# Fitting a nanobody to a polar helical surface

How does a binder grip helices whose exposed side chains are mostly at home in water? This site, on an ESX-1 secretion-associated protein from Streptomyces, mixes carboxylates, amides and hydroxyls with a few hydrocarbon side chains. Covering polar groups costs them their hydration, and a binder has to repay that cost.

Target sequence: MPRQHVDPVDLPRDAAEAIREFNHLTFPTRENPSGLAYPPEAYRAIGALKALSQRLPQAFEQFDRALSVLNGRGHVSADYGTPQNHIVTASAALQDAQDHAHALAAALERAHTATSPLGYSGPITHTDTGIDDPEGE

Starting nanobody: QVQLQESGGGLVQAGGSLRLSCAASGSTSRISVMGWYRQAPGKEREFVAAILSLGGTIYADSVKGRFTISRDNAKNTVYLQMNSLKPEDTAVYYCAVLRLYGDEEYYWGQGTQVTVSS

The two are predicted to dock like this:
Amino acid sequence: MPRQHVDPVDLPRDAAEAIREFNHLTFPTRENPSGLAYPPEAYRAIGALKALSQRLPQAFEQFDRALSVLNGRGHVSADYGTPQNHIVTASAALQDAQDHAHALAAALERAHTATSPLGYSGPITHTDTGIDDPEGE
Amino acid sequence: QVQLQESGGGLVQAGGSLRLSCAASGSTSRISVMGWYRQAPGKEREFVAAILSLGGTIYADSVKGRFTISRDNAKNTVYLQMNSLKPEDTAVYYCAVLRLYGDEEYYWGQGTQVTVSS
């Protein structure tokens, strides 16, 4: 079957939804107060978040370039002010976002490294079928 | 603090060319966008061209294809090559920089006069 055209904007939106679902599933409850079963799961999740953060700088660079190309093609309009001044402001903010994404990835790398030696030495309970089964008293 | 010094203005006949330079000094490590604005007598200051923080360039519609902006990061200097000049390009040209997020202040140079005679 031919693939349907994917709207690129759906992908960052789906990523945000995936993080929201992760936050929900790992939220502490009376039944699961840690939210995660074992330290290796924290290690893997932190590693995945590091990878996400490492991919953000390129996305921001591509947005910045897209704004310059769209301006070059003409007829960028604005509800107020001038389109070019809005683009200038957005570009400065995108560079700041890129710098923060690099810093976030570096902090997550430190967290990832710090969690790598951690293990679980307590009892295992069977309150669900997932690998996220943290129990202890 | 950022200090900006423009140079390269002058008088030129229509169809001619000029190259403007703007050197930034002082606290330059947080400079994000560099660009050019202009103000003709009796008019508001208007955007001309900028190098966006991640490398793209943008231009006002009135100068596209005639003006080229470039940057030498080692010298913290932005250039505006102005070709095919028209009398309506006559203005004081101002160098501008915008610093990183949370500091949306523009820093402005003193301006350099460009006069295009018919």
């Amino acid at each position: 079957m031919p693939r349907q055209h994917v709207d690129p904007v759906d992908l960052p939106r789906d990523a945000a939804e995936a993080i929201r679902e992760f936050n929900h599933l790992t939220f502490p409850t009376r039944e699961n107060p840690s939210g995660l079963a074992y330290p290796p799961e924290a290690y893997r999740a932190i590693g995945a978040l590091k990878a996400l953060s490492q991919r953000l700088p390129q996305a921001f660079e591509q947005f910045d370039r897209a704004l310059s190309v769209l301006n070059g093609r003409g007829h960028v309009s604005a509800d107020y002010g001038t389109p070019q001044n809005h683009i200038v402001t957005a570009s400065a903010a995108l560079q700041d976002a890129q710098d923060h994404a690099h810093a976030l990835a570096a902090a997550l790398e430190r967290a990832h490294t710090a969690t790598s030696p951690l293990g679980y030495s307590g009892p295992i309970t069977h309150t669900d079928t997932g690998i996220d089964d943290p129990e202890g008293e | 603090q950022v200090q900006l010094q423009e140079s390269g203005g002058g008088l030129v006949q229509a169809g001619g060319s000029l190259r403007l330079s703007c050197a930034a000094s002082g606290s330059t490590s947080r400079i994000s966008v560099m660009g050019w604005y202009r103000q003709a007598p009796g008019k508001e200051r208007e955007f001309v061209a900028a190098i966006l923080s991640l490398g793209g360039t943008i231009y006002a519609d009135s100068v596209k294809g005639r003006f080229t902006i470039s940057r030498d990061n080692a010298k913290n200097t932005v250039y505006l090559q102005m070709n095919s000049l028209k009398p309506e390009d006559t203005a004081v040209y101002y160098c501008a920089v915008l610093r990183l997020y949370g500091d949306e202040e523009y820093y402005w140079g003193q301006g350099t006069q460009v006069t295009v005679s018919s």

All structures and binding effects here are inferred by computation, not observed in experiments. Numbering runs sequentially along each chain, with no antibody scheme. Each candidate is made from and compared with the baseline, the best design so far.

## Candidate 1

Q: The starting nanobody has no reliable modelled placement, so its contacts are unknown. What follows from mutating isoleucine 58 to leucine in CDR2 and leucine 98 to alanine in CDR3?

A: Predicted affinity decreases, and the start remains the baseline. This candidate cannot be placed reliably either, so no contacts explain the result.

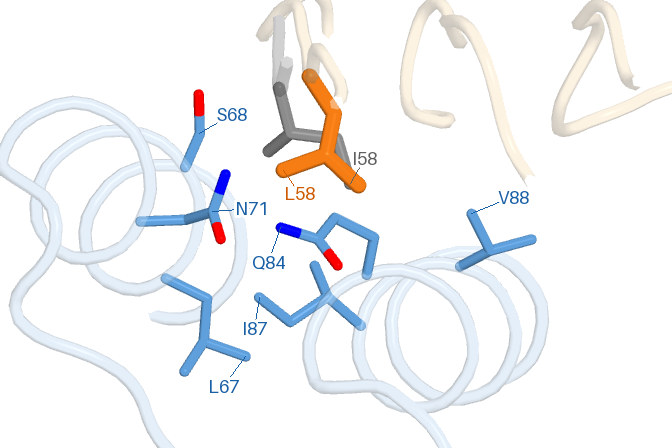
Binder isoleucine 58 to leucine, with the old side chain gray, the new one orange, and target residues including Ser68, Asn71 and Ile87 blue. In every panel, a dashed line is a polar contact in that particular model; the text counts only contacts that most of the models share.

## Candidate 2

Q: Still without contacts to consult, what do you expect from the binder mutations serine 53 to phenylalanine in CDR2 and leucine 98 to arginine?

A: The pair comes out ahead in the prediction and becomes the baseline. Binder Phe53 lies against target Glu61, Asp64, Leu94 and Gln95 and makes a backbone hydrogen bond to Ser91, while binder Arg98 meets target Ala92. The ring may anchor CDR2 across the helices, although neither mutation is tested alone.

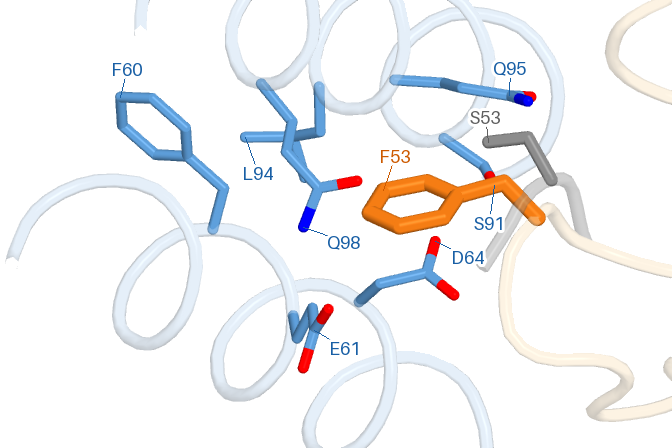
Binder serine 53 to phenylalanine, near target Glu61, Asp64, Leu94 and Gln95.

## Candidate 3

Q: Binder Ser32, in CDR1, hydrogen-bonds to target Gln95. Binder Leu54, in CDR2, touches target Glu61 and makes a backbone hydrogen bond to Asp64. How does serine 32 to arginine fare with leucine 54 to phenylalanine?

A: It underperforms in silico and is dropped. The model no longer settles on a binding arrangement. Adjacent rings at binder positions 53 and 54 might compete for space, but that is conjecture.

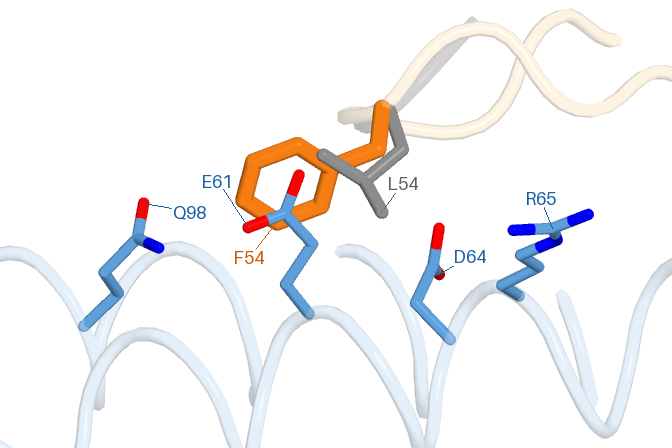
Binder leucine 54 to phenylalanine, near target Glu61, Asp64, Arg65 and Gln98.

## Candidate 4

Q: Binder Ser32 bonds to target Gln95, and binder Leu100, in CDR3, rests on target Gln95 and Asp96. What if serine 32 to arginine accompanies leucine 100 to serine?

A: Predicted affinity is about the same, and the baseline stays. Binder Arg32 contacts target Ala92 and Gln95 and forms salt bridges with Asp96 and Asp99. However, binder Ser100 only grazes target Asp96, and binder Tyr101 leaves target His100. The gains and losses may cancel.

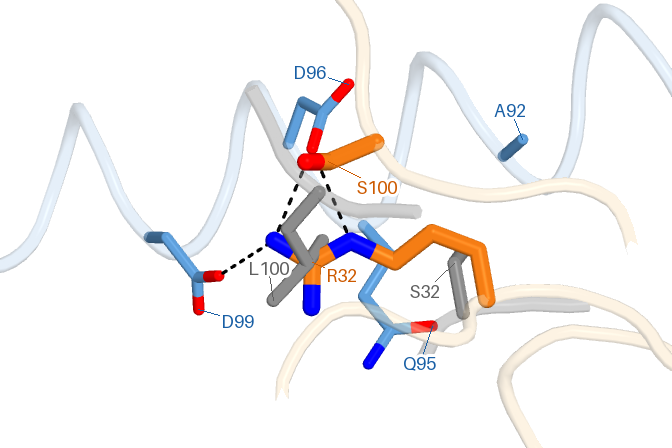
Binder serine 32 to arginine and leucine 100 to serine, near target Ala92, Gln95, Asp96 and Asp99.

## Candidate 5

Q: Binder Phe53 covers target Glu61, Asp64, Leu94 and Gln95, the last also bonded to binder Ser32. What comes of serine 32 to arginine with phenylalanine 53 to alanine?

A: The predicted effect is negative, so neither mutation is kept. No dependable complex emerges, plausibly because the ring is removed with nothing to fill its place.

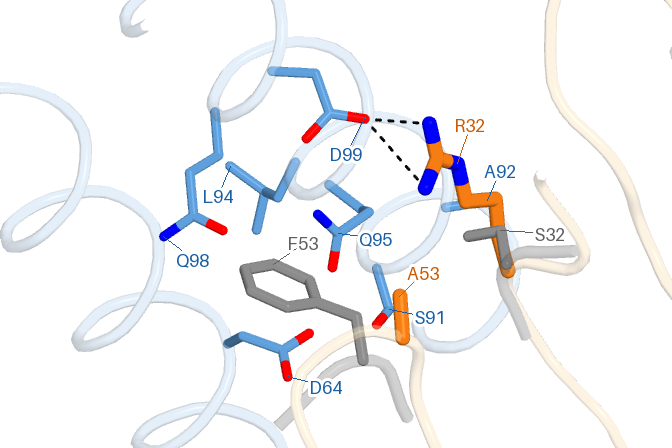
Binder phenylalanine 53 to alanine and serine 32 to arginine, near target Asp64, Leu94, Gln95 and Asp99.

## Candidate 6

Q: Binder Phe53 covers that same patch, while neighbouring Leu54 touches target Glu61 and bonds to Asp64. What about phenylalanine 53 to alanine with leucine 54 to phenylalanine?

A: Predicted affinity increases, giving a new baseline. Binder Phe54 takes over target Glu61, Asp64, Leu94 and Gln95 and also reaches Gln98. Binder Ala53 keeps the backbone hydrogen bond to target Ser91. Elsewhere, binder Lys64 gains a hydrogen bond to the backbone of target Asn71, and binder Arg98 leaves target Ala92.

Together with candidates 3 and 5, this suggests that the patch suits a single ring, best delivered from position 54 beside a small neighbour. Even polar side chains offer carbon stems for a ring to lie on.

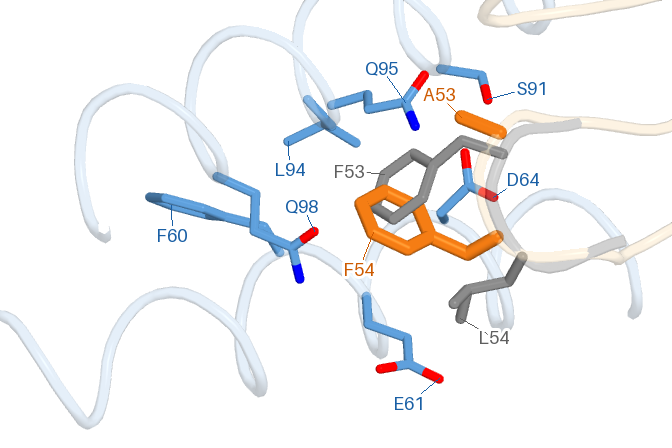
Binder leucine 54 to phenylalanine and phenylalanine 53 to alanine, near target Glu61, Asp64, Ser91, Leu94 and Gln98.

## Candidate 7

Q: Binder Val33, in CDR1, sits against target Val88 and Ala92. What does valine 33 to serine do?

A: It is computed to be strongly unfavorable and is discarded. The nanobody loses its defined placement. As the only mutation, this one bears the responsibility, probably because a small hydroxyl side chain cannot replace valine's fit against hydrocarbon.

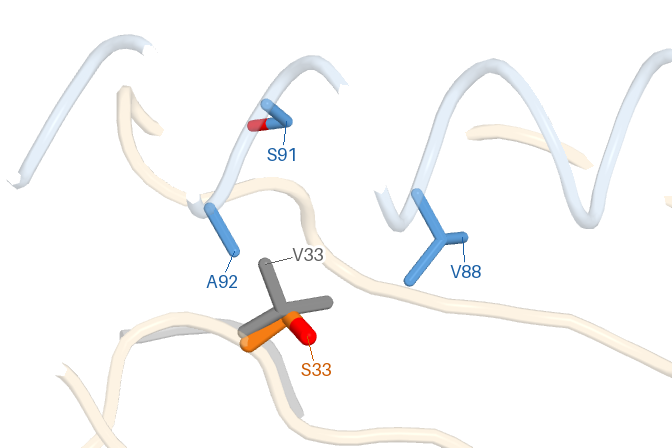
Binder valine 33 to serine, near target Val88, Ser91 and Ala92.

## Candidate 8

Q: Binder Ile58 contacts target Ser68, Asn71, Gln84 and Ile87, while binder Gly102, in CDR3, has no lasting partner. How do isoleucine 58 to phenylalanine and glycine 102 to glutamine fare?

A: They come out far behind in the prediction, and the baseline holds. There is no trustworthy complex to inspect. The ring may be too bulky, or CDR3 may need glycine's flexibility; this pair cannot distinguish the two.

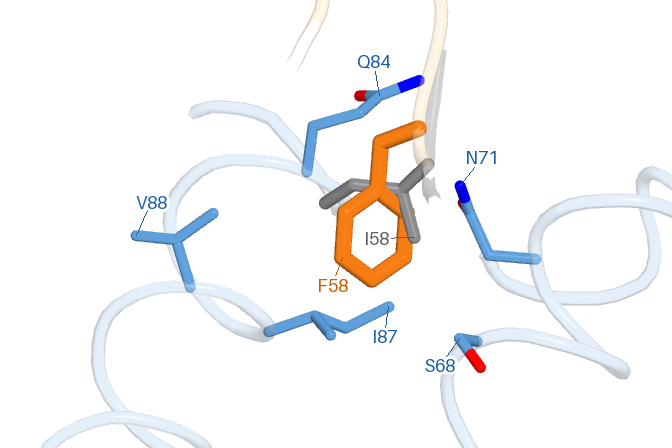
Binder isoleucine 58 to phenylalanine, near target Ser68, Asn71, Gln84 and Ile87.

## Candidate 9

Q: Binder Glu104, in CDR3, just brushes target Thr89. What follows from glutamate 104 to proline?

A: The predicted effect is roughly neutral, and the mutation is not adopted. Binder Pro104 makes no persistent contact, and binder Tyr101 loses its backbone hydrogen bond to target Asp96. The glutamate appears to contribute little.

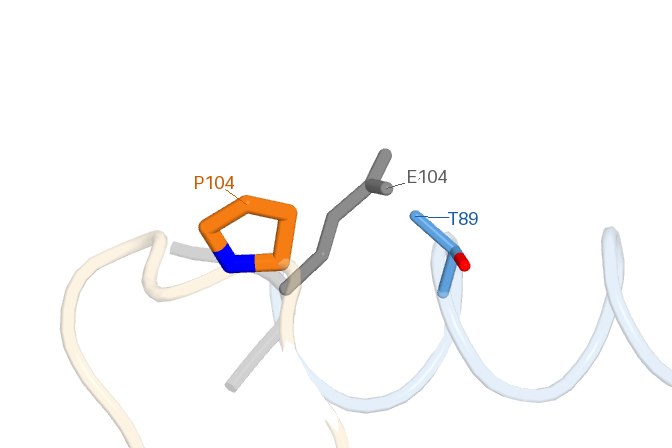
Binder glutamate 104 to proline, with target Thr89.

## Candidate 10

Q: Binder Val33 meets target Val88 and Ala92, and binder Thr57, in CDR2, makes a backbone hydrogen bond to target Ser68. What happens with valine 33 to leucine and threonine 57 to valine?

A: Predicted affinity decreases sharply, and both are rejected. The binding geometry becomes uncertain. Leucine may overfill a space that fits valine, though losing threonine's hydroxyl could also unsettle CDR2.

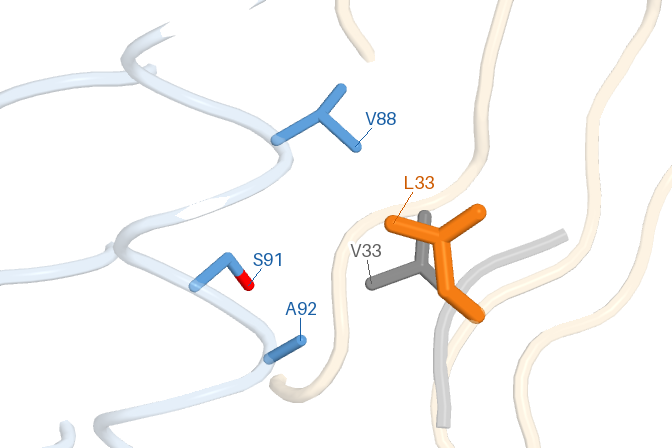
Binder valine 33 to leucine, near target Val88, Ser91 and Ala92.

## Candidate 11

Q: Binder Tyr101, in CDR3, touches target Asp96 and His100, with a backbone hydrogen bond to the former. Binder Glu104 skims target Thr89. What about tyrosine 101 to lysine with glutamate 104 to serine?

A: The candidate draws about level in the prediction, leaving the baseline in place. Neither new residue holds a target contact, while binder Ser32 gains one with target Ala92. The tyrosine's contacts seem dispensable.

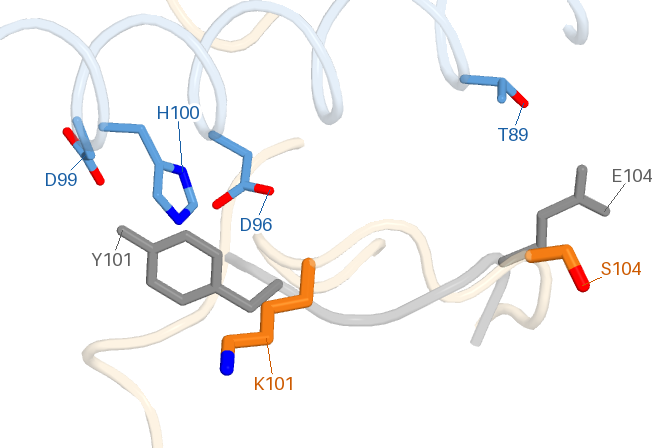
Binder tyrosine 101 to lysine and glutamate 104 to serine, with target Thr89, Asp96, Asp99 and His100.

## Candidate 12

Q: Binder Leu100 rests on target Gln95 and Asp96. How does leucine 100 to serine perform alone?

A: It outperforms the baseline in silico and is carried forward. Serine touches the same residues, and binder Ser32 gains contact with target Ala92, although binder Tyr101 loses its bond to target Asp96 and its contact with His100. A small hydroxyl side chain probably suits these polar neighbours better than a greasy one.

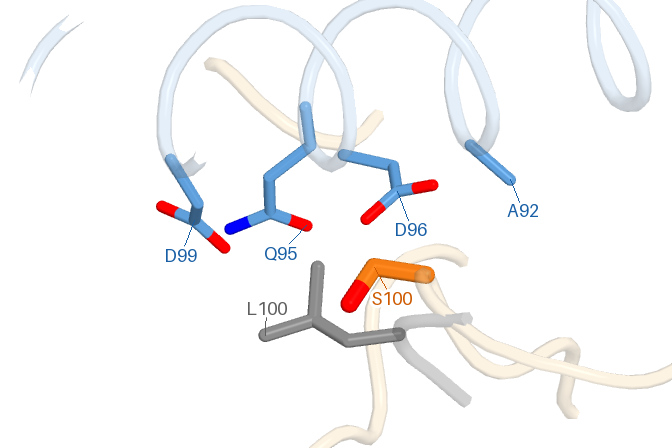
Binder leucine 100 to serine, near target Ala92, Gln95, Asp96 and Asp99.

## Candidate 13

Q: Binder Ser32 touches target Ala92 and bonds to Gln95, while binder Gly56, in CDR2, scarcely reaches target Ser68. What do serine 32 to arginine and glycine 56 to asparagine bring?

A: The predicted effect is positive, and both enter the baseline. Binder Arg32 keeps serine's partners and adds salt bridges to target Asp96 and Asp99. Binder Asn56 hydrogen-bonds to target Asp64 and lies against Arg65 and Ser68. Binder Phe54 reaches target Phe60 but gives up its backbone bond to Asp64, while binder Ala53 and Thr57 gain backbone bonds to target Gln95 and Ser68, respectively.

Both mutations supply partners for target carboxylates, a plausible benefit, but their shares cannot be separated.

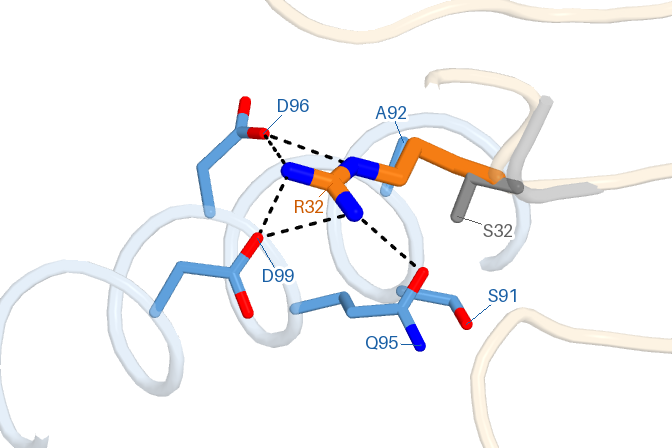
Binder serine 32 to arginine, near target Ala92, Gln95, Asp96 and Asp99.

## Candidate 14

Q: Binder Arg32 pairs with target Asp96 and Asp99, and binder Arg98 now hydrogen-bonds to target Thr89. What results from arginine 32 to tyrosine with arginine 98 to leucine?

A: The combination is computed to be unfavorable and is set aside. Binder Tyr32 replaces the salt bridges with hydrogen bonds and no longer bonds to target Gln95. Binder Leu98 touches target Ala92. Losing the charge at position 32 may be the cost, even though binder Arg30 picks up a salt bridge to target Asp99.

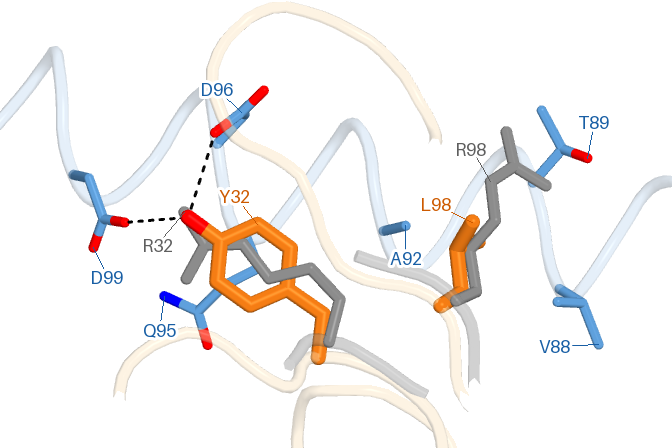
Binder arginine 32 to tyrosine and arginine 98 to leucine, near target Thr89, Ala92, Asp96 and Asp99.

## Candidate 15

Q: Binder Ala53 nestles against target Ser91 and Gln95 with backbone hydrogen bonds, and binder Asn56 engages target Asp64, Arg65 and Ser68. How do alanine 53 to asparagine and asparagine 56 to histidine fare?

A: They underperform by a wide margin in silico, so the baseline stands. No convincing placement remains. With binder Phe54 present, position 53 may lack room for asparagine, or histidine may fail to reproduce the bond to target Asp64.

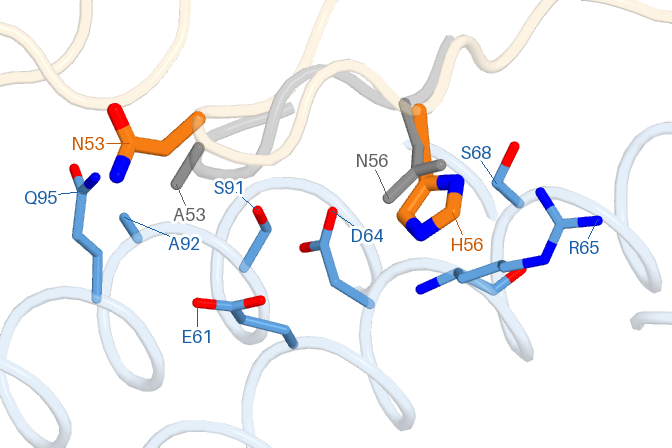
Binder asparagine 56 to histidine and alanine 53 to asparagine, laid onto the baseline's pose near target Asp64, Ser68, Ser91 and Gln95.

## Candidate 16

Q: Binder Arg98 touches and bonds to target Thr89, and binder Tyr101 again makes a backbone hydrogen bond to target Asp96. What about arginine 98 to leucine with tyrosine 101 to aspartate?

A: Predicted affinity increases, and both mutations are kept. Binder Leu98 lies against target Val88 and Ala92, while binder Asp101 has no stable target contact. Hydrophobic packing is a plausible reason, though an indirect effect of aspartate cannot be excluded. Leucine's presence here also points toward Tyr32 as the binder's liability in candidate 14.

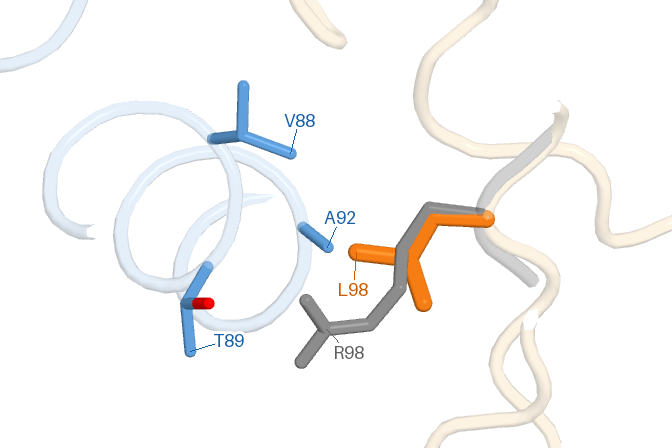
Binder arginine 98 to leucine, near target Val88, Thr89 and Ala92.

## The resulting design

Candidate 16 is the best overall, far ahead of the start in the prediction and with a confidently modelled interface. It carries serine 32 to arginine, serine 53 to alanine, leucine 54 to phenylalanine, glycine 56 to asparagine, leucine 100 to serine and tyrosine 101 to aspartate. Position 98 is back to its original leucine.

Final sequence: QVQLQESGGGLVQAGGSLRLSCAASGSTSRIRVMGWYRQAPGKEREFVAAILAFGNTIYADSVKGRFTISRDNAKNTVYLQMNSLKPEDTAVYYCAVLRSDGDEEYYWGQGTQVTVSS

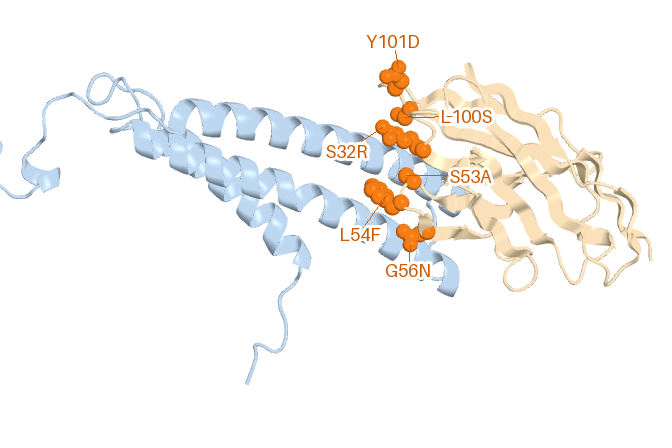
The final complex, with the target pale blue, the binder pale orange and side chains that differ from the start as orange spheres.

## What this target wants

The predictions favor an interface built around CDR2. Binder position 54 suits an aromatic ring spanning target Phe60, Glu61, Asp64, Leu94, Gln95 and Gln98, with a small residue beside it at 53. Aliphatic side chains cover the nonpolar spots: binder Val33 and Leu98 on target Val88, and binder Ile58 on target Ile87.

Around these, the predictions favor partners for the acids: binder Arg32 for target Asp96 and Asp99, binder Asn56 for target Asp64, and a small, polar binder Ser100 for target Asp96. Binder positions 101 and 104 appear tolerant.

They disfavor serine at binder position 33. On the less certain evidence of paired mutations, they also argue against enlarging Val33, replacing Ile58, removing the charge at 32, and having rings at both 53 and 54 or at neither.